Design review: a minibinder for a lactose/cellobiose-specific IIA subunit

The target was the lactose/cellobiose-specific IIA subunit of the PTS system from Lactobacillaceae.

Target sequence: MEGLEEICFEIISHSGQSKGLLMEAVTDSRAEHPDYSAIETMLKDARDELKVAQKAHLKVLSDFAQSGQGDAVNPLYIHAEDQMMSAEIFLDLLSELITTNKELQEIKQQL

Starting binder sequence: SEESLRKALDVIDNAVANYEKKPDPKFDGDLKVVHEFLDRARKGELTREEQEAYTEYFSEVFSGITLNSAAAIRFAFALDLILAFLFVLLNQ

Predicted starting complex, target first:
Amino acid sequence: MEGLEEICFEIISHSGQSKGLLMEAVTDSRAEHPDYSAIETMLKDARDELKVAQKAHLKVLSDFAQSGQGDAVNPLYIHAEDQMMSAEIFLDLLSELITTNKELQEIKQQL
Amino acid sequence: SEESLRKALDVIDNAVANYEKKPDPKFDGDLKVVHEFLDRARKGELTREEQEAYTEYFSEVFSGITLNSAAAIRFAFALDLILAFLFVLLNQ
Repeated sequence: MEGLEEICFEIISHSGQSKGLLMEAVTDSRAEHPDYSAIETMLKDARDELKVAQKAHLKVLSDFAQSGQGDAVNPLYIHAEDQMMSAEIFLDLLSELITTNKELQEIKQQL
Repeated sequence: SEESLRKALDVIDNAVANYEKKPDPKFDGDLKVVHEFLDRARKGELTREEQEAYTEYFSEVFSGITLNSAAAIRFAFALDLILAFLFVLLNQ
């Protein structure tokens, strides 16, 4: 597949940017006075970054299916796929952690 | 290709710049090495032995990062891109 290395870098890049935004959102959700509007914006931006990586990944899968190259092992592609999966897990898990932090803040305010 | 490598270095530069917006001092020494590496890589001055040495160094730094802050995630992400770049160079 022509340009596979560039697409793999694109997948890695957008996956990493998503993870950075997600961790920043978690950190902000633990602040003394969280700004949940800003946190929600970071979550949306993280989802958008992940979607770009996922779209690039789908293009690779489509090109493999058409070319018959999908049987070849490529360590860079395997790494890119692992980073995208890591970002997908971060999104799901850290979104739940942020919800938990919000509920904890509400309980703390009742004390 | 030379154009592909330059584009990859631009992606890495952007990742490093993003980390530098909110850095953690514990990575300052390693960040210096990152900048030295990028300058030499962009000038085309890396020998194969240097590429291997940087791979070993950045792999060790990367493996030692606890992913417990946005700064740590962003620095690890920049190192991950560098290691991917070095992998491409070493397989040319």

Every structure and binding outcome below was computed, and none was measured.

Mutant 1. Asp80Phe + Ala84Leu worsened predicted binding relative to the starting design. Both positions lay on the binder's fourth helix, where Asp80 had hydrogen-bonded to target His79 and touched Gln83, while Ala84 had rested against target Phe9. The mutant could not be placed reliably on the target. Losing a polar partner for the histidine or crowding the phenylalanine could each have been responsible.

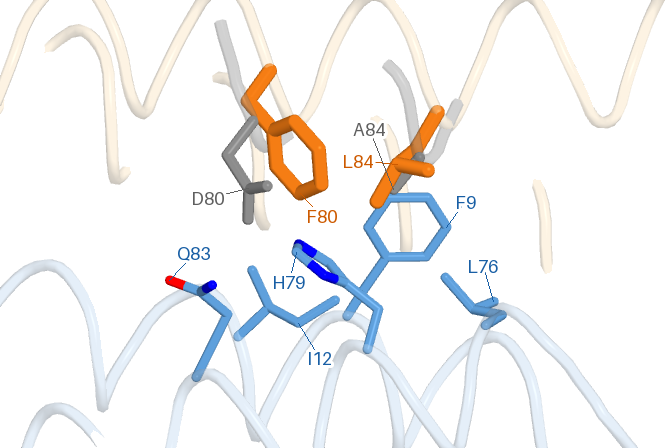
Asp80Phe + Ala84Leu near target Phe9, His79 and Gln83, with old side chains in gray, new ones in orange and target residues in blue. Each close-up shows one of several predicted models, with close polar atoms joined by dashes; the text counts only contacts that most of the models share.

Mutant 2. After Phe85Trp + Val88Leu, predicted affinity was about level with the starting design. Further along the fourth helix, Trp85 only grazed target Phe9, which Phe85 had packed against. Leu88 kept the valine's contacts with target Glu5 and Phe9 and reached Leu76, but binder Phe87 lost touch with that leucine. The larger side chains seemed to redistribute the packing without improving it.

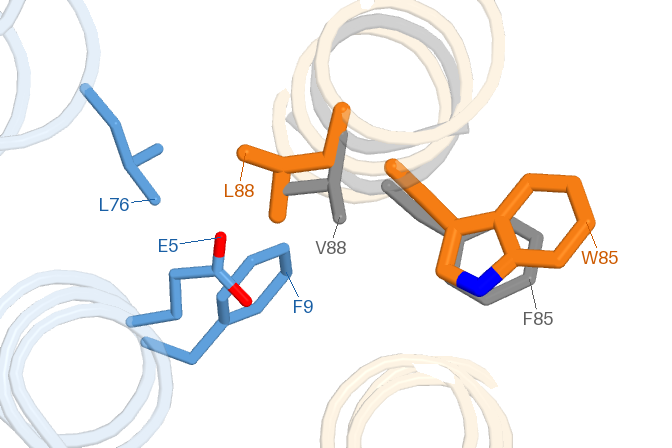
Phe85Trp + Val88Leu beside target Glu5, Phe9 and Leu76.

Mutant 3. With Lys22Arg + Asp80Glu, the binder's modelled hold on the target loosened. Lys22, in a binder loop, had formed a salt bridge with target Glu24, and Asp80 had bonded to target His79. No dependable binding arrangement emerged. Both replacements preserved charge, which suggested that side-chain length or shape mattered at one or both sites.

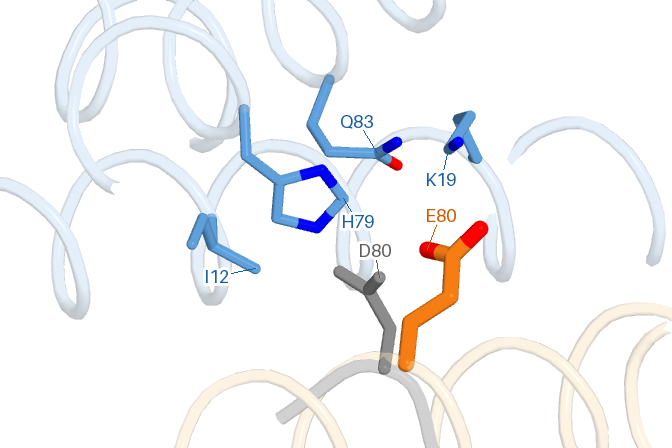
Asp80Glu with target Ile12, Lys19, His79 and Gln83.

Mutant 4. The consequence of Leu81Tyr + Phe85Ile was a loss in predicted binding. On the fourth helix, Leu81 had lain against target Ile12 and Phe85 against target Phe9. The mutant's position was uncertain, so its contacts could not be read. A bulky tyrosine with a polar tip may have fitted this hydrophobic patch poorly, though the isoleucine could also have contributed.

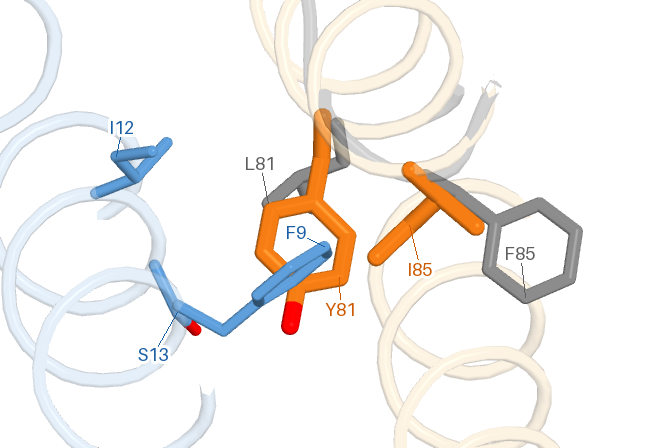
Leu81Tyr + Phe85Ile, laid onto the earlier design's pose, by target Phe9, Ile12 and Ser13.

Mutant 5. Ala8Lys + Glu60Lys made the binder bind better in the prediction. On the first helix, Lys8 kept the alanine's contact with target Phe9 and added a salt bridge to target Glu5, although binder Phe85 came away from Phe9. Position 60, on the third helix, made no consistent contact before or after. The salt bridge was a plausible cause, but both replacements also made the binder more positive toward an acidic target. Both were carried forward into the new best design so far.

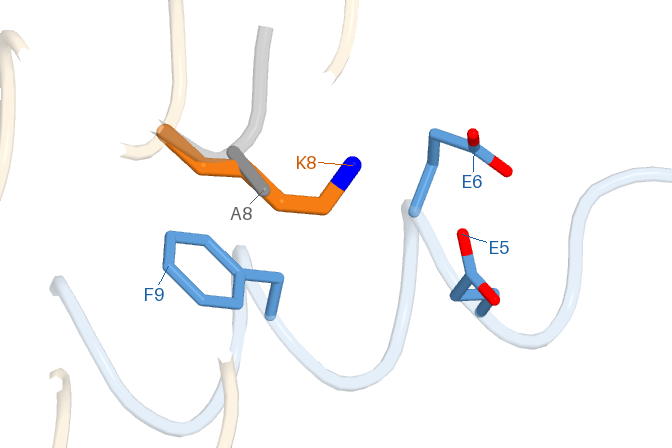
Ala8Lys next to target Glu5, Glu6 and Phe9.

Mutant 6. Lys8Ser + Asp80Leu greatly worsened predicted binding compared with the best design so far, and the complex had no trustworthy geometry. Serine could not reproduce Lys8's salt bridge to target Glu5, and leucine could not accept the hydrogen bond from target His79. Polar interactions on two binder helices were thus removed together, leaving their shares of the loss unknown.

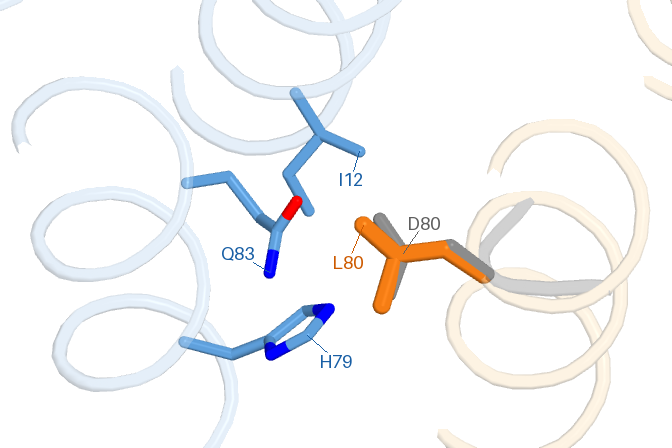
Lys8Ser + Asp80Leu was laid onto the earlier design's pose for this view of Asp80Leu with target Ile12, His79 and Gln83.

Mutant 7. After Arg74Gly + Asp80Glu, predicted affinity fell below that of the best design so far. Arg74, on the fourth helix, had made a salt bridge with target Glu24 and a hydrogen bond to the backbone of target Gly20. The mutant found no convincing placement. Glycine removed that side chain and may have weakened the helix, while Glu80, also present in mutant 3, may have been too long to meet target His79 as aspartate had.

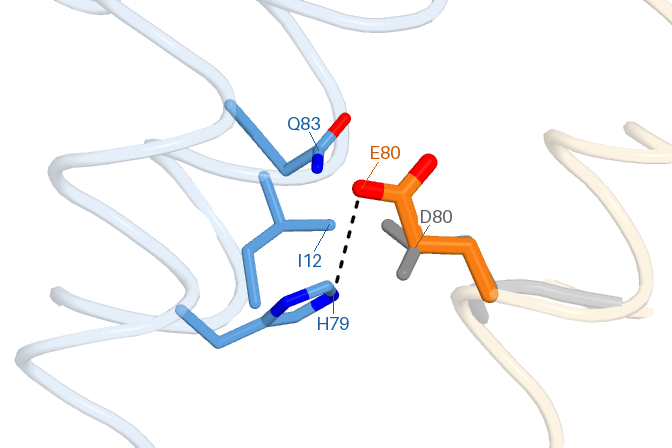
Asp80Glu among target Ile12, His79 and Gln83.

Mutant 8. With Asn68Tyr + Phe87Arg, the modelled hold was essentially unchanged. Binder loop position 68 only brushed target Met23 with either side chain. Phe87 had leaned on target Pro75 and Leu76, whereas Arg87 made glancing contact with Leu76 and His79. Giving up this aromatic packing at no evident cost suggested that it was peripheral.

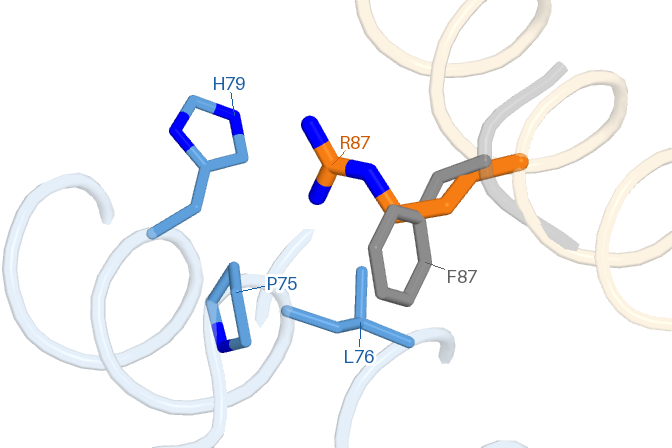
Phe87Arg near target Pro75, Leu76 and His79.

Mutant 9. For Asp80Ser + Phe87Trp, the predicted consequence was weaker binding than the best design so far. Ser80 still hydrogen-bonded to target His79 but lost the aspartate's packing against His79 and Gln83. Trp87 retained target Pro75 and Leu76 and added Asn74. Since position 87 had tolerated arginine, the serine was the likelier cause, hinting that a hydrogen bond alone was not enough at position 80.

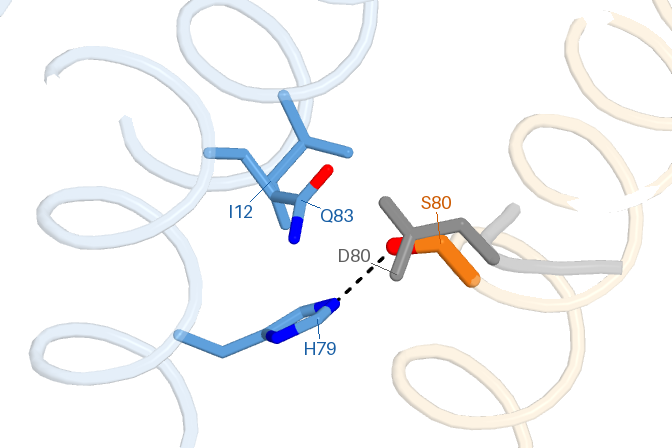
Asp80Ser facing target Ile12, His79 and Gln83.

Mutant 10. Val11Trp + Leu81Asp made predicted binding far worse, leaving no credible model of the complex. Val11, on the first helix, had only skimmed target Ser13, while Leu81 lay against target Phe9 in the best design so far. Aspartate probably put a charge into a hydrophobic patch, and the much larger tryptophan may have crowded the interface.

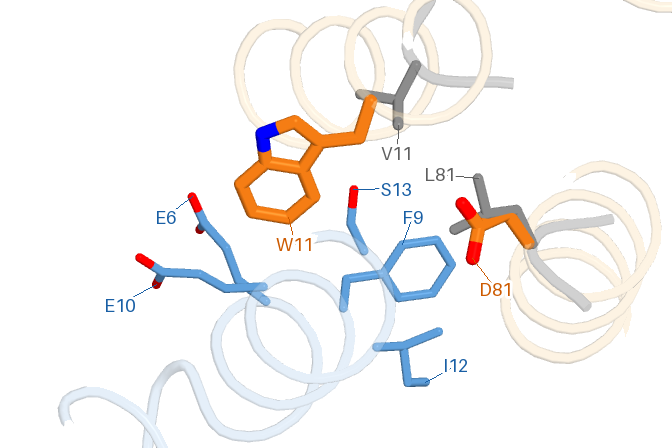
Val11Trp + Leu81Asp with target Glu6, Phe9, Glu10, Ile12 and Ser13.

Mutant 11. Ser69Asn + Val88Lys improved predicted binding over the best design so far. Binder loop position 69 remained in only faint contact with target Met23. Lys88 touched target Glu5 as valine had, and also formed a salt bridge with it. The first helix gained contacts too, with binder Lys7, Lys8 and Ile12 against target Glu6, Glu5 and Phe9 respectively, while binder Phe87 left target Pro75 and Leu76. Charge pairing was the likeliest explanation, though it was not isolated. Both replacements were kept.

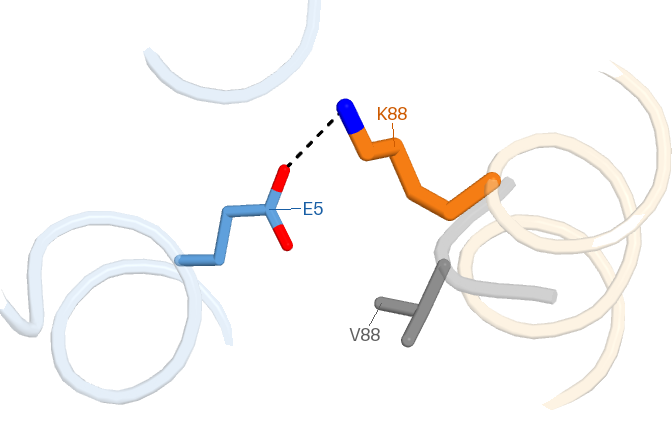
Val88Lys beside target Glu5.

Mutant 12. After Lys7Met + Ile73Gln, predicted affinity dropped far below the best design so far, and the binder's placement became unreliable. Lys7 had rested against target Glu6. Ile73, on the fourth helix, had nestled against target Lys19, Met23 and Phe90. The mutant removed a positive charge near an acidic patch and made a hydrophobic contact polar, and either change could have mattered.

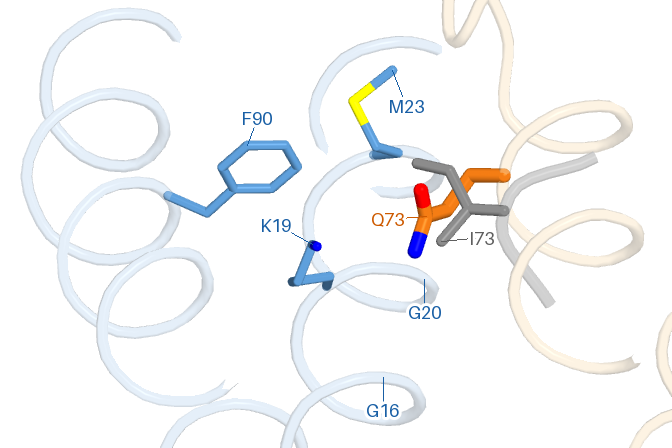
Ile73Gln among target Gly16, Lys19, Gly20, Met23 and Phe90.

Mutant 13. With Arg74Phe + Phe77Asn, the modelled hold tightened greatly. Arg74 had touched target Gly20 and paired with Glu24. Phe74 gave up that salt bridge and lay across target Gln17, Gly20 and Leu21. Phe77 had contacted target Ile12, Gly16, Lys19 and Gln83, whereas Asn77 stayed against Gly16 and hydrogen-bonded to the backbone of target Ser13. Binder Ile73 also reached target Gly20. Glycines leave a helix surface open, so a flat ring over one and a small polar residue by the other may have let the helices sit closer. Neither replacement could be credited alone, and the pair was carried forward.

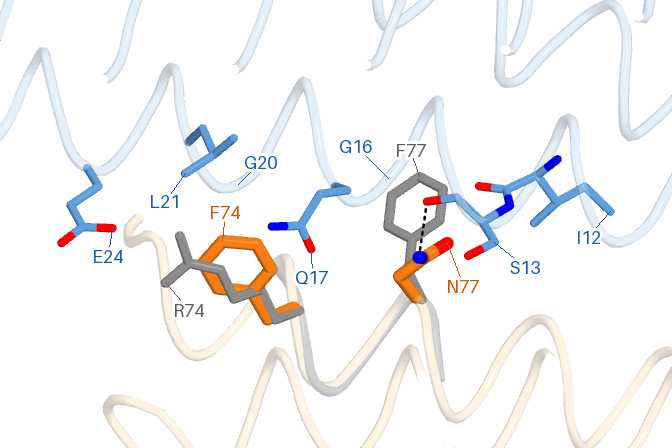
Arg74Phe + Phe77Asn along target Ser13, Gly16, Gln17, Gly20, Leu21 and Glu24.

Mutant 14. Ala70Lys + Leu81Ala brought a large predicted loss against the new best design so far, with no well-defined complex. Ala70, on the fourth helix, had sat against target Met23 and Glu24, and Leu81 against target Phe9, Ile12 and Ser13. Lysine may have lacked room despite the nearby acid, and alanine probably left a gap. Leucine had now been exchanged for larger, charged and smaller residues, each time in a mutant predicted to bind worse.

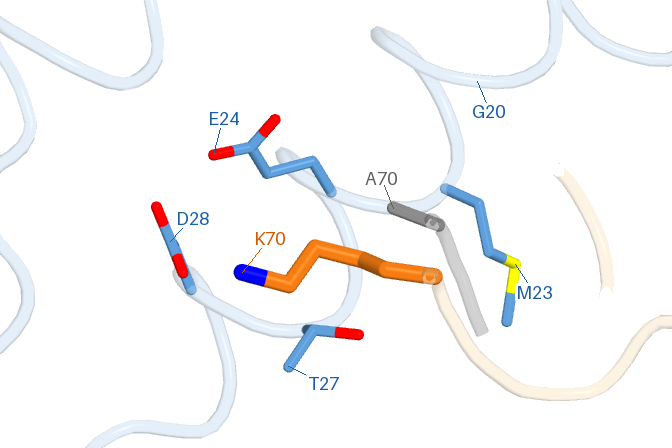
Ala70Lys near target Met23, Glu24, Thr27 and Asp28.

Mutant 15. Asn14Gln + Ile73Asn made little difference to predicted binding. On the first helix, Gln14 lost the asparagine's marginal contact with target Ser13. Asn73 kept target Lys19 but gave up Gly20, Met23 and Phe90. The contacts did not explain why this cost so little. Position 73 could evidently be polar in this background, so polarity there was an insufficient explanation for mutant 12.

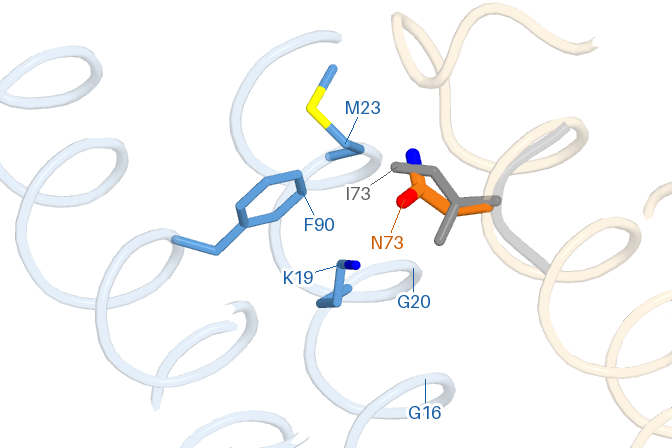
Ile73Asn with target Gly16, Lys19, Gly20, Met23 and Phe90.

Mutant 16. Val11Asn + Asp80Trp sharply worsened predicted binding, and the mutant could not be positioned with any certainty. In the best design so far, Val11 lay against target Phe9 and Asp80 still bonded to target His79. Asparagine likely suited the aromatic ring less well than valine, and tryptophan put a bulky ring where a compact carboxylate had fitted.

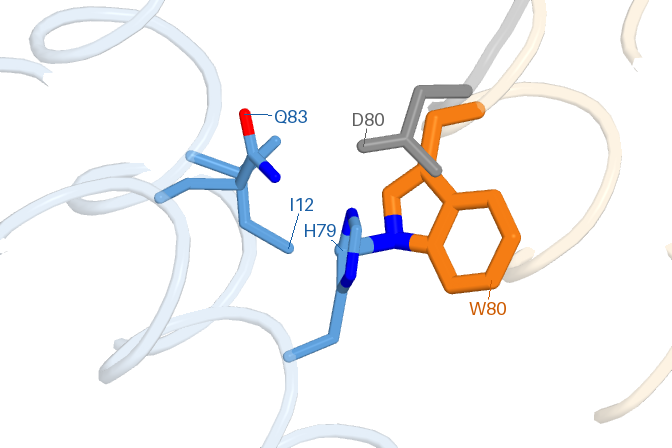
Asp80Trp by target Ile12, His79 and Gln83.

Mutant 17. After Asn14Ser + Asp80Ser, predicted affinity was far below the best design so far. Ser14 made no lasting contact, but Asn14 had scarcely met the target either. Ser80 again kept the hydrogen bond to target His79 without packing against it, and binder Phe74 lost target Leu21. Together with mutant 9, this suggested that aspartate's charge or fit mattered beyond the hydrogen bond itself.

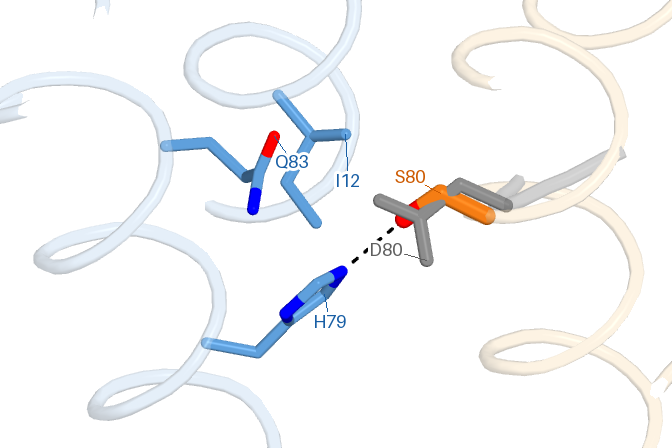
Asp80Ser near target Ile12, His79 and Gln83.

Mutant 18. With Lys8Leu + Asn69Ser, the modelled hold stayed about the same. Leu8 lost the salt bridge to target Glu5 but kept Phe9 and gained Glu6, while Ser69 grazed target Met23 as asparagine had. Hydrophobic packing may have compensated, or binder Lys88 may have been a sufficient partner for Glu5. Neither replacement was kept.

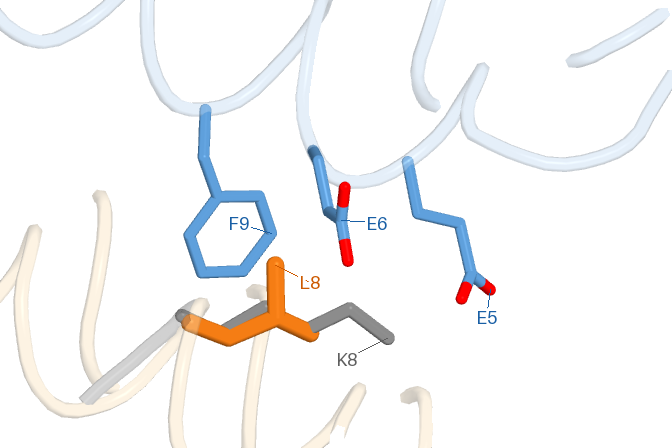
Lys8Leu beside target Glu5, Glu6 and Phe9.

The best design overall was mutant 13, which carried Ala8Lys + Glu60Lys + Ser69Asn + Arg74Phe + Phe77Asn + Val88Lys. It was predicted to bind far better than the starting design, with a confidently modelled interface.

Final binder sequence: SEESLRKKLDVIDNAVANYEKKPDPKFDGDLKVVHEFLDRARKGELTREEQEAYTEYFSKVFSGITLNNAAAIFFANALDLILAFLFKLLNQ

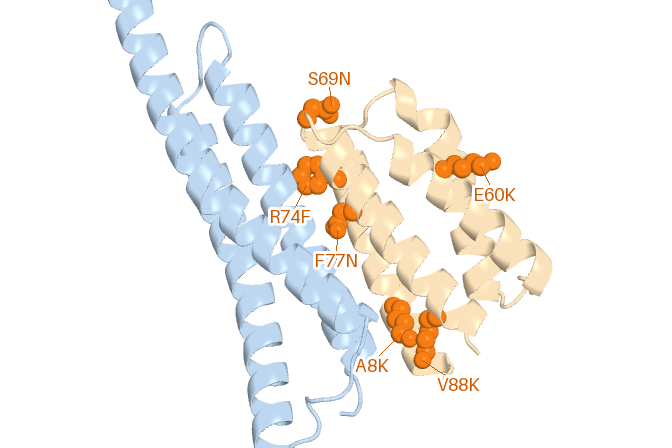
The whole final complex, with the target in pale blue, the binder in pale orange and side chains that differ from the start as orange spheres.

The predictions favored a binder whose first and fourth helices enclosed target Phe9 with hydrophobic side chains, including Val11, Ile12, Leu81, Ala84 and Phe85. They favored positive charge near target Glu5, supplied by binder Lys88 and Lys8, although leucine also served at position 8. The largest predicted gain came from pairing an aromatic ring at binder position 74, over target Gly20, with a small polar residue at 77 that bonded to the backbone of target Ser13. Binder Lys22 kept its salt bridge to target Glu24, and the small Ala70 fitted against target Met23. Binder positions 68, 69 and 87 appeared permissive, and 73 accepted asparagine.

The changes to avoid were those at binder Asp80, opposite target His79, and at Leu81, followed by a bulky or polar residue at position 11. Every mutant altering one of these was predicted to bind worse, although each also carried a second replacement. Above all, the predictions favored keeping a short carboxylate at position 80 and a medium-sized hydrophobic side chain at 81.